The target is a gene transfer agent (GTA) like protein from Methylobacteriaceae.

Target sequence: MRTDTSRTAHYAEFAGRRRKFELRLGEIGELERRCGAGIGAIMLRLANHTFYGADVRETVRLGLIGGGEDLAGAEALMRYTVDGFPLSTHLQLAADILSAAVAGVEPEGNGETEGRSDAPATSPSGTAPGA

Starting minibinder: SEARRALRRRVHEEMERRLAGNPELARRFREIFRLMEAGAEPSSFDGPDARIIALTVEVYLKLMEEEENQ

A model of the two together, with the target as the first chain:
């Protein structure tokens, strides 16, 4: 079983499956070009409810691409899951993707599938880096 | 640490400036910011608006920290 330790990937249910979303530097650059704004401004537009459609749609699309989806697959997913529905449905997803890309996330355990949550808790590391 | 407090102050000031036209959101931002200073993580907030505000705080902390280091 391969363990995913990415600190910039977000995992969520989308279009009937749990999918990986990740914006790396190339995807961030393209997102900013398509939205006409820096990623911090995009994020604030989401929080302030002044977002444009591209802020949500392109974040999700490019997140899928950075997470491993090919271009045609990502576009098809947008057409079937986003383009026919209220953008507010995906607002939280877009915010999570952006935050993971900029501020990072705690990696999910051993990278197991999200559908299992009954794994026993293991003792956490008792030592944190100087904090 | 003084550097971290200075960063938090800068982010707070920037967000106040950007949210000047939306006093209700600015008030919620201040409350969320205060809770995060006390240790709350974005994942601990219930409700979509509160969580998005918390995520925005983390994004701005990271972005403005990176500006200082360049």
């Amino acid at each position: 079983m391969r363990t995913d330790t990415s600190r910039t990937a977000h995992y969520a249910e989308f279009a009937g499956r749990r999918r990986k979303f990740e914006l790396r530097l190339g995807e961030i650059g393209e997102l900013e070009r398509r939205c006409g704004a820096g990623i911090g401004a995009i994020m604030l537009r989401l929080a302030n409810h002044t977002f444009y459609g591209a802020d949500v749609r392109e974040t999700v699309r490019l997140g899928l691409i950075g997470g491993g989806e090919d271009l045609a697959g990502a576009e098809a997913l947008m057409r079937y899951t986003v383009d026919g529905f209220p953008l507010s449905t995906h607002l939280q997803l877009a915010a999570d993707i952006l935050s993971a890309a900029v501020a990072g996330v705690e990696p999910e355990g051993n990278g197991e599938t999200e559908g299992r949550s009954d794994a026993p808790a293991t003792s956490p590391s008792g030592t944190a880096p100087g904090a | 640490s003084e550097a971290r407090r200075a960063l938090r102050r800068r982010v707070h000031e920037e967000m106040e400036r950007r949210l000047a036209g939306n006093p209700e959101l600015a008030r919620r931002f201040r409350e969320i910011f205060r809770l995060m200073e006390a240790g709350a993580e974005p994942s601990s907030f219930d409700g979509p608006d509160a969580r998005i505000i918390a995520l925005t705080v983390e994004v701005y902390l990271k972005l403005m920290e990176e500006e200082e280091n360049q």

Every structure and binding effect described here is computed rather than measured.

## Mutant 1

Is G47→S in the starting binder likely to strengthen binding? Yes, the prediction is stronger binding. Neither glycine nor serine in this loop makes steady contact with the target, so contacts do not explain the gain. The binder shifts position, perhaps because serine restricts the loop. This mutant becomes the reference, the best design so far, on which the next is built.

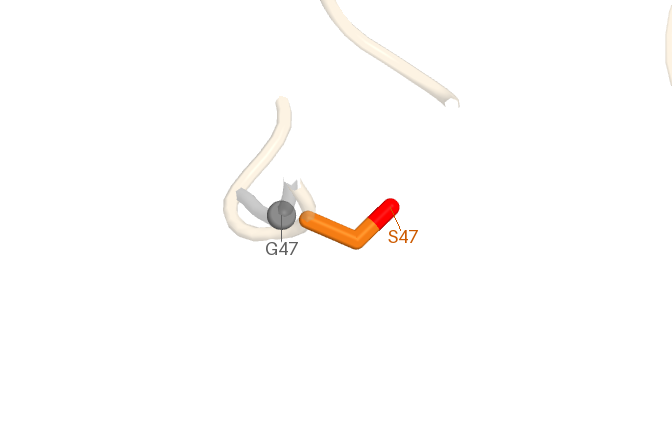
G47→S, with no target residue close enough to draw; close-ups show the old side chain in gray, the new in orange and target residues in blue. These views use one predicted model apiece and draw its polar contacts as dashes; only those that persist from model to model count as bonds in the text.

## Mutant 2

Does Y60→L weaken predicted binding? No, it looks about the same. In the binder's third helix, tyrosine lies against target G40 and hydrogen-bonds to its backbone. Leucine rests on target L44 instead, the binder shifts, and its N22 loses a hydrogen bond to target N48. The new hydrophobic contact may offset the losses. The reference is unchanged.

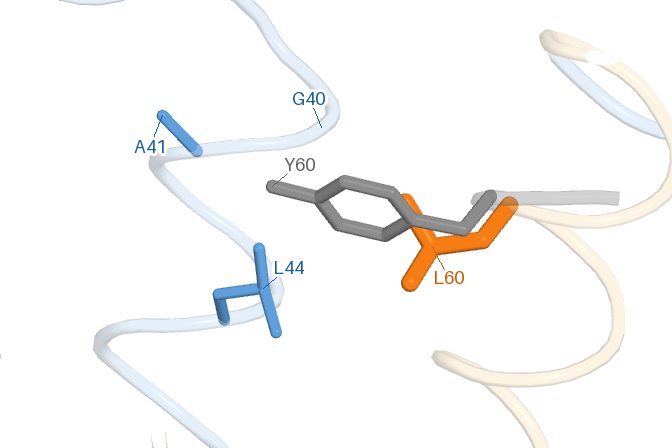
Y60→L beside target G40, A41 and L44.

## Mutant 3

Which direction does the predicted affinity move with P48→Q? Sharply downward, and the mutant cannot be placed reliably on the target. Proline only grazes target Q92, which hardly explains so large a loss. It sits at the start of the third helix, where its rigid ring may help set the binder's shape. P48 stays.

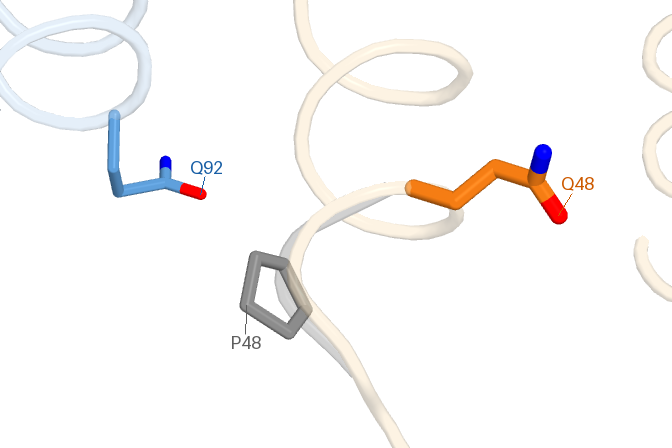
P48→Q laid onto the reference pose, near target Q92.

## Mutant 4

Weaker or stronger: the binder with L25→M + V59→W? Much weaker, by prediction, with no dependable bound structure. In the reference, second-helix L25 touches target N48, while third-helix V59 nestles among target M43, S99 and V102. Tryptophan may be too bulky for that space, though the two replacements cannot be judged separately. Both are dropped.

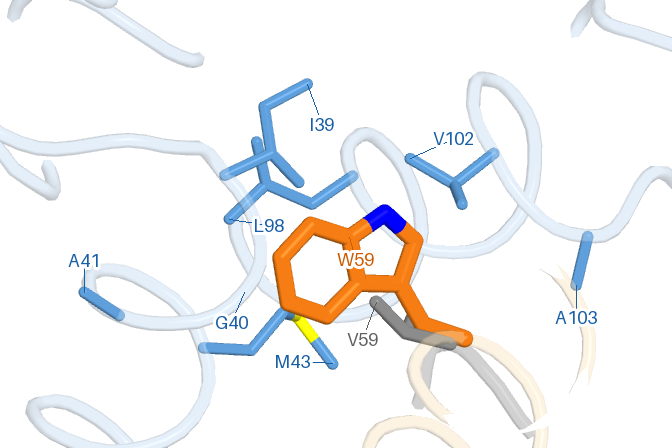
V59→W laid onto the reference pose, among target I39, G40, M43, L98 and V102.

## Mutant 5

Does R28→L weaken or strengthen modelled binding? It strengthens it. Neither side chain at this second-helix position steadily touches the target, so the effect is probably indirect. The binder resettles, bringing its L19 against target N48 and its L25 against target H49. It gives up the hydrogen bond from N22 to target N48 and the salt bridge from R51 to target D96, so these appear dispensable. This is the new reference.

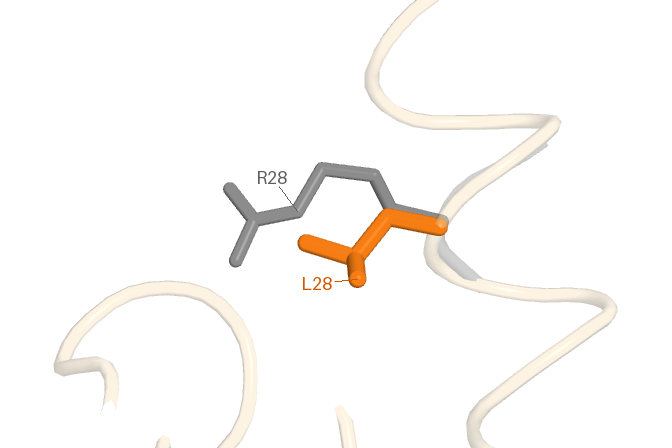
R28→L, with the earlier binder laid onto the new pose and no target residue close enough to draw.

## Mutant 6

Does L25→S + L55→W favor binding or disfavor it? The prediction strongly disfavors it and leaves the binder's placement uncertain. L25 had covered target N48 and H49, and third-helix L55 had lain along target A95, D96 and S99. Serine may be too small for the first site, or tryptophan too large for the second, or both. The reference stands.

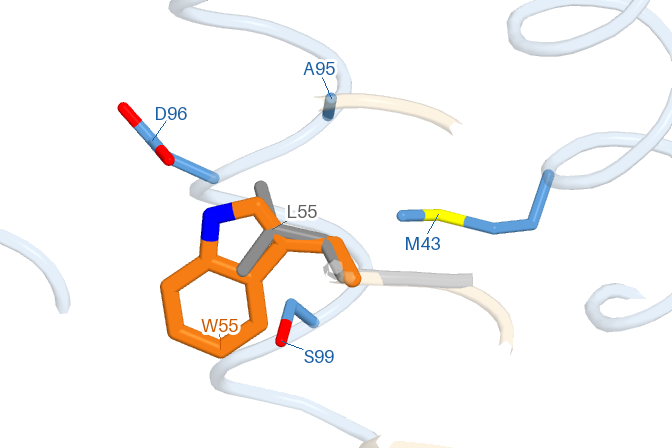
L55→W laid onto the reference pose, beside target M43, A95, D96 and S99.

## Mutant 7

Is V59→F likely to strengthen binding? No, it probably weakens it greatly, and no reliable complex emerges. Valine fits where target M43, from one helix, meets S99 and V102, from another. Phenylalanine is also hydrophobic, so size and shape are the likely problem, as suspected for tryptophan. V59 is retained.

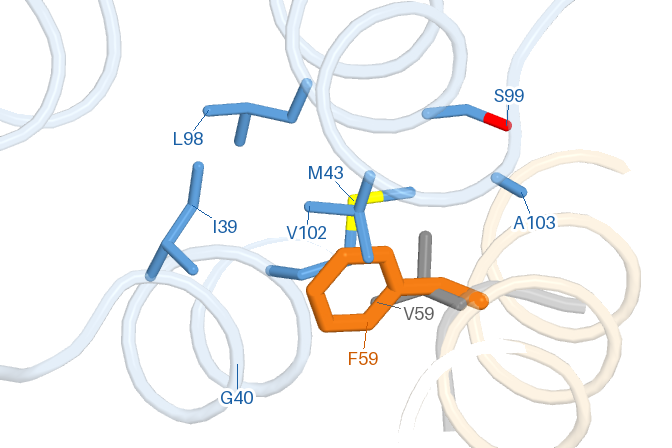
V59→F laid onto the reference pose, among target G40, M43, S99, V102 and A103.

## Mutant 8

Does L55→K weaken predicted binding? No, it strengthens it. Lysine gives up leucine's contact with target A95 but still lies along D96 and S99, and it adds a salt bridge to D96. Binder T56 also gains contact with target A47. Lysine seems suited to this partly polar patch, with a carbon chain for packing and a positive tip for the aspartate. The reference now carries K55.

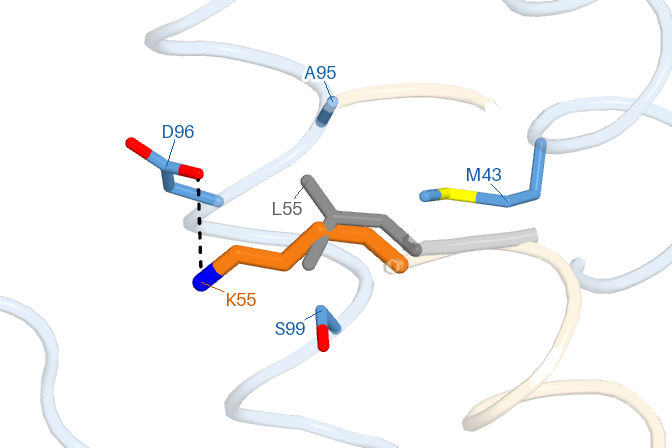
L55→K beside target M43, A95, D96 and S99.

## Mutant 9

Which direction does the computed affinity move with Y60→F? Steeply downward, with no trustworthy binding arrangement. In this reference, tyrosine touches target G40 and L44, and phenylalanine lacks the hydroxyl that can hydrogen-bond to the G40 backbone. That cannot be the whole explanation, since leucine also lacks it and was tolerated. Perhaps a rigid ring suits this site only when anchored. The replacement is discarded.

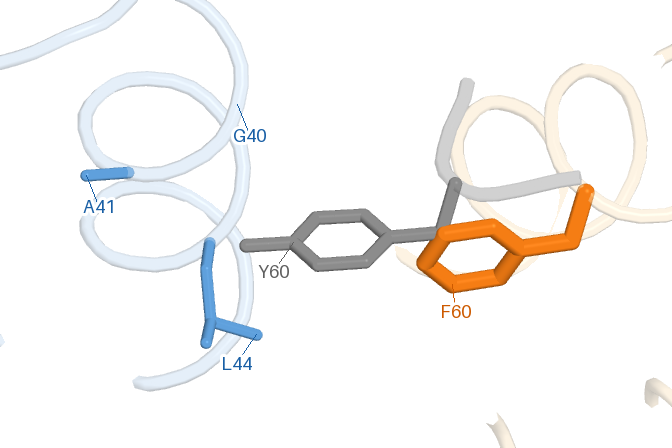
Y60→F laid onto the reference pose, near target G40, A41 and L44.

## Mutant 10

Weaker or stronger: the binder with K55→S? Weaker, the prediction says. Serine loses the salt bridge and the packing against target D96, and only brushes target M43 and S99. Polarity alone seems insufficient here without length or charge. K55 remains.

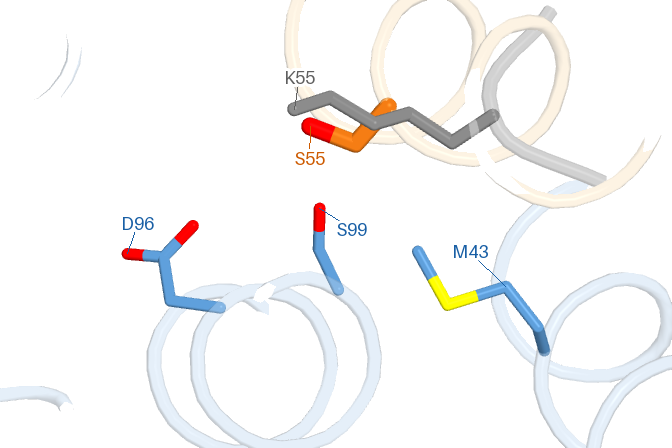
K55→S beside target M43, D96 and S99.

## Mutant 11

Does V59→Y weaken or strengthen predicted binding? It weakens it greatly, leaving the bound position in doubt. Tyrosine puts another aromatic ring where valine met target M43, S99 and V102. Its hydroxyl brings no rescue, which again suggests a space too tight for a ring. The reference keeps valine.

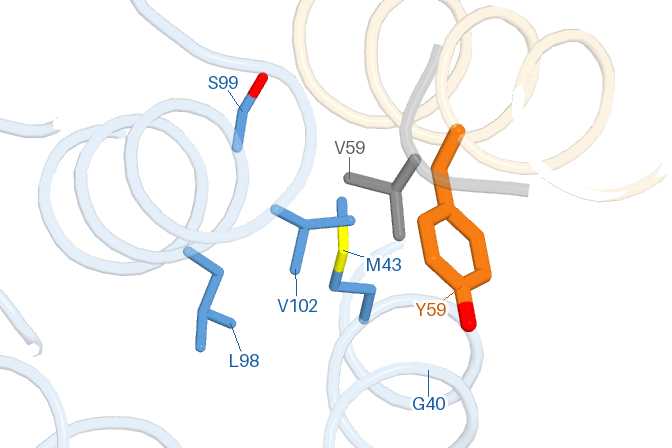
V59→Y among target G40, M43, L98, S99 and V102.

## Mutant 12

Does E41→R favor binding or disfavor it? The calculation favors it. Glutamate in this binder loop had no steady partner on the target. With the binder shifted, arginine lies against target E106 and forms a salt bridge with target E114. A long, positive side chain plausibly suits this acidic stretch better than a negative one. This mutant takes over as the reference.

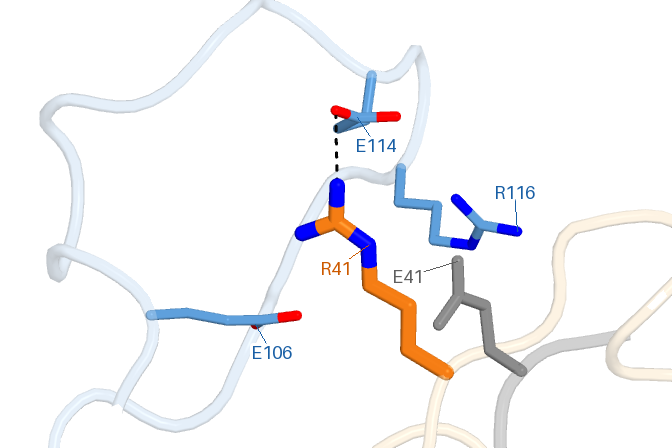
E41→R near target E106, E114 and R116.

## Mutant 13

Is Y60→F likely to strengthen binding now that the binder carries R41? No, it probably weakens it greatly again. This time a bound structure is available: the ring still touches target G40 and L44, but the hydrogen bond to G40 is gone. The binder shifts, and its L25 loses contact with target H49. An unanchored ring may therefore disturb the wider fit. The reference does not change.

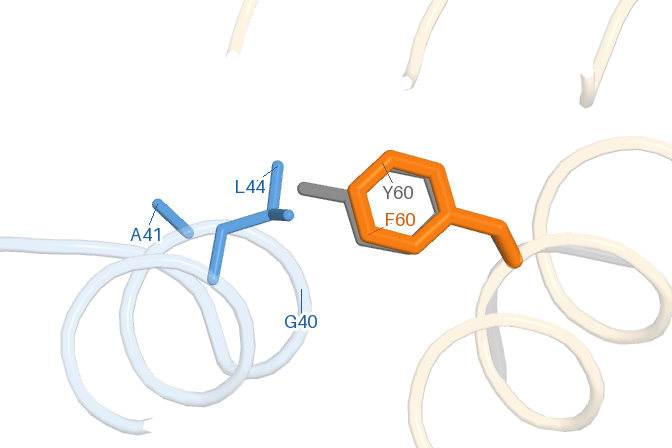
Y60→F beside target G40, A41 and L44.

## Mutant 14

Does R18→Q + Y60→L weaken predicted binding? No, the pair strengthens it. In the first helix, glutamine keeps arginine's contact with target L44, and a backbone hydrogen bond now links it to target N48. Leucine gives up tyrosine's contacts with target G40 but stays against L44, and the binder shifts. Y60→L alone was neutral in an earlier design, but the background has changed, so neither replacement can take sole credit. Both enter the reference.

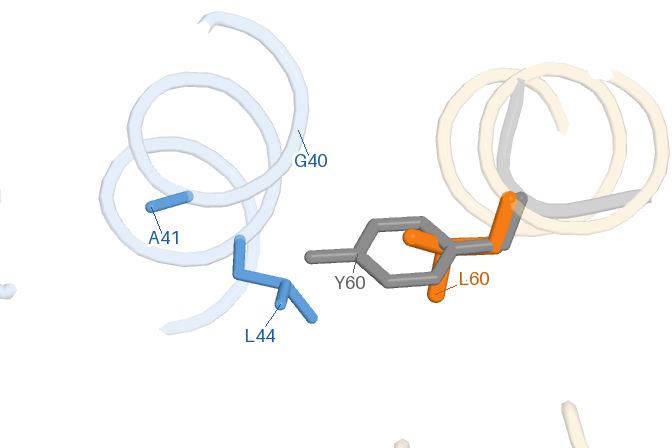
Y60→L beside target G40, A41 and L44.

## Mutant 15

Which direction does the predicted affinity move with D49→T? Downward. Aspartate, early in the third helix, hydrogen-bonds to H49 in a target loop, whereas threonine makes only glancing contact. Its hydroxyl sits closer to the backbone and may not reach the histidine. D49 stays.

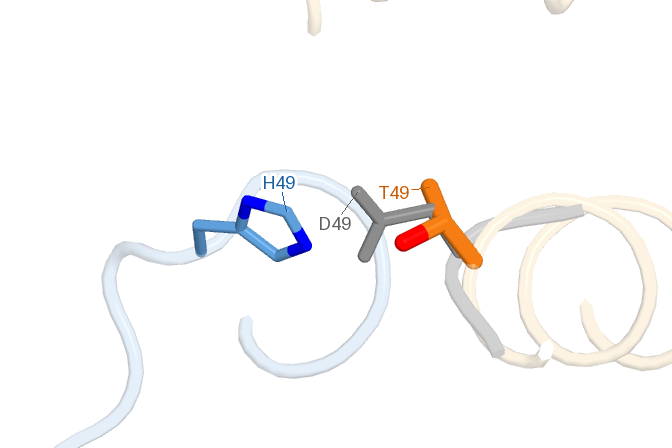
D49→T next to target H49.

## Mutant 16

Weaker or stronger: the binder with L19→H + L25→E? Far weaker in the prediction, with no credible placement on the target. L19, in the first helix, and L25, in the second, both rest on target N48, and L25 also meets target H49. Although those partners are polar, they may be better served by close nonpolar packing. The individual effects are unknown, and both leucines are kept.

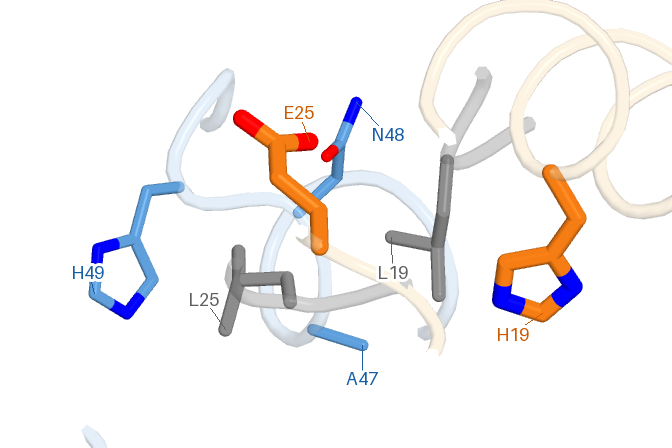
L19→H + L25→E laid onto the reference pose, near target A47, N48 and H49.

## Mutant 17

Does R41→M + D49→N weaken or strengthen modelled binding? It weakens it. Arginine's salt bridge, which in this reference is with target E106, disappears, and methionine finds no steady contact. Asparagine preserves the hydrogen bond to target H49, and binder Q18 gains one to target N48. The lost bridge is a plausible cause, but removing aspartate's charge could also matter. Neither replacement is adopted.

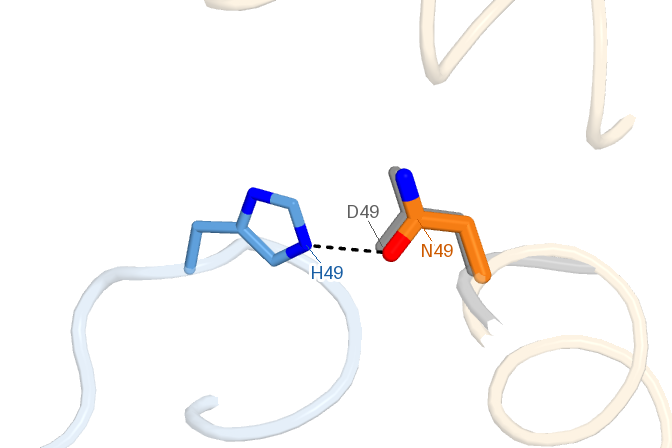
D49→N next to target H49.

## Mutant 18

Does L63→V favor binding or disfavor it? The prediction disfavors it. Leucine, late in the third helix, sits against target V102, which the shorter valine scarcely reaches. This hydrophobic contact seems to need the extra length, and valine is also less suited to helices. L63 is retained.

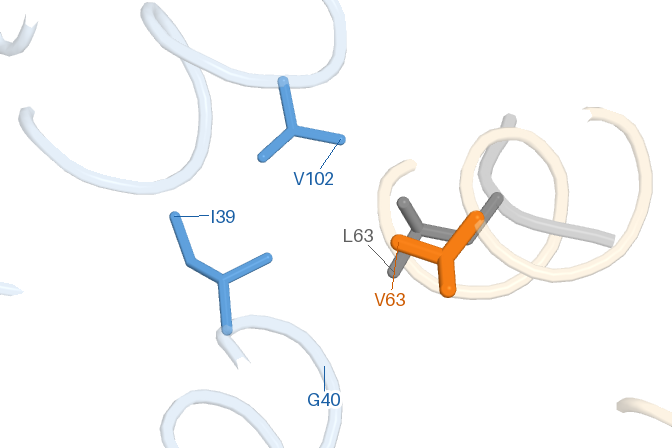
L63→V near target I39, G40 and V102.

## Mutant 19

Is L35→A + E58→N likely to strengthen binding? Yes, the pair is predicted to do so. Position 35, in the second helix, has no steady target contact before or after. In the third helix, E58 skims target S99 and A103, and asparagine skims only A103. These contacts explain little, and the two effects cannot be separated. The mutant becomes the reference.

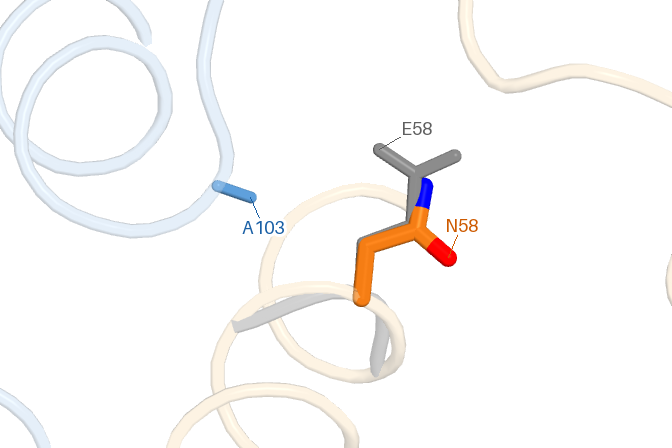
E58→N near target A103, with the earlier binder laid onto the new pose.

## The resulting design

The best design carries R18→Q + R28→L + L35→A + E41→R + G47→S + L55→K + E58→N + Y60→L. It is predicted to bind far better than the starting binder, and its interface is modelled with confidence.

Final sequence: SEARRALRRRVHEEMERQLAGNPELARLFREIFRAMEAGARPSSFDSPDARIIAKTVNVLLKLMEEEENQ

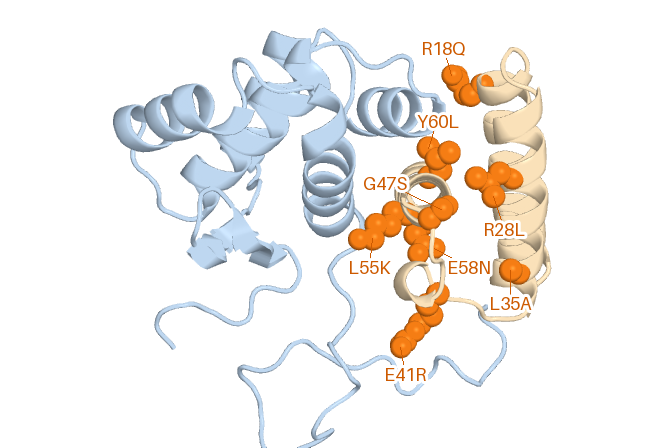
The final complex, with the target in pale blue, the binder in pale orange and side chains that differ from the start as orange spheres.

## What this target wants

The predictions favor a binder whose third helix lies against two target helices, with aliphatic side chains doing much of the packing. Binder I52, never varied, touches target L46, A47, L91, Q92 and A95, and the likewise untested T56 and K62 meet M43, L44 and A47, and V102, respectively. A compact valine suits position 59, among target M43, S99 and V102, while the longer leucine suits position 63, against V102. At position 60, leucine against target L44 or tyrosine hydrogen-bonded to G40 is acceptable.

Around this core, the predictions favor long, positive side chains facing the target's acids: K55 for D96, and R41 for E106 or E114. At the target's N48 and H49, the favored design offers a hydrogen bond from D49, packing from L19 and L25, and a backbone hydrogen bond at Q18, though the last three positions were changed only in pairs. Positions 28 and 47 show that residues without target contact can also matter.

The predictions argue against aromatic rings at 59, phenylalanine at 60, glutamine in place of P48, and replacements that fall short of their partners, such as threonine at 49, serine at 55 and valine at 63.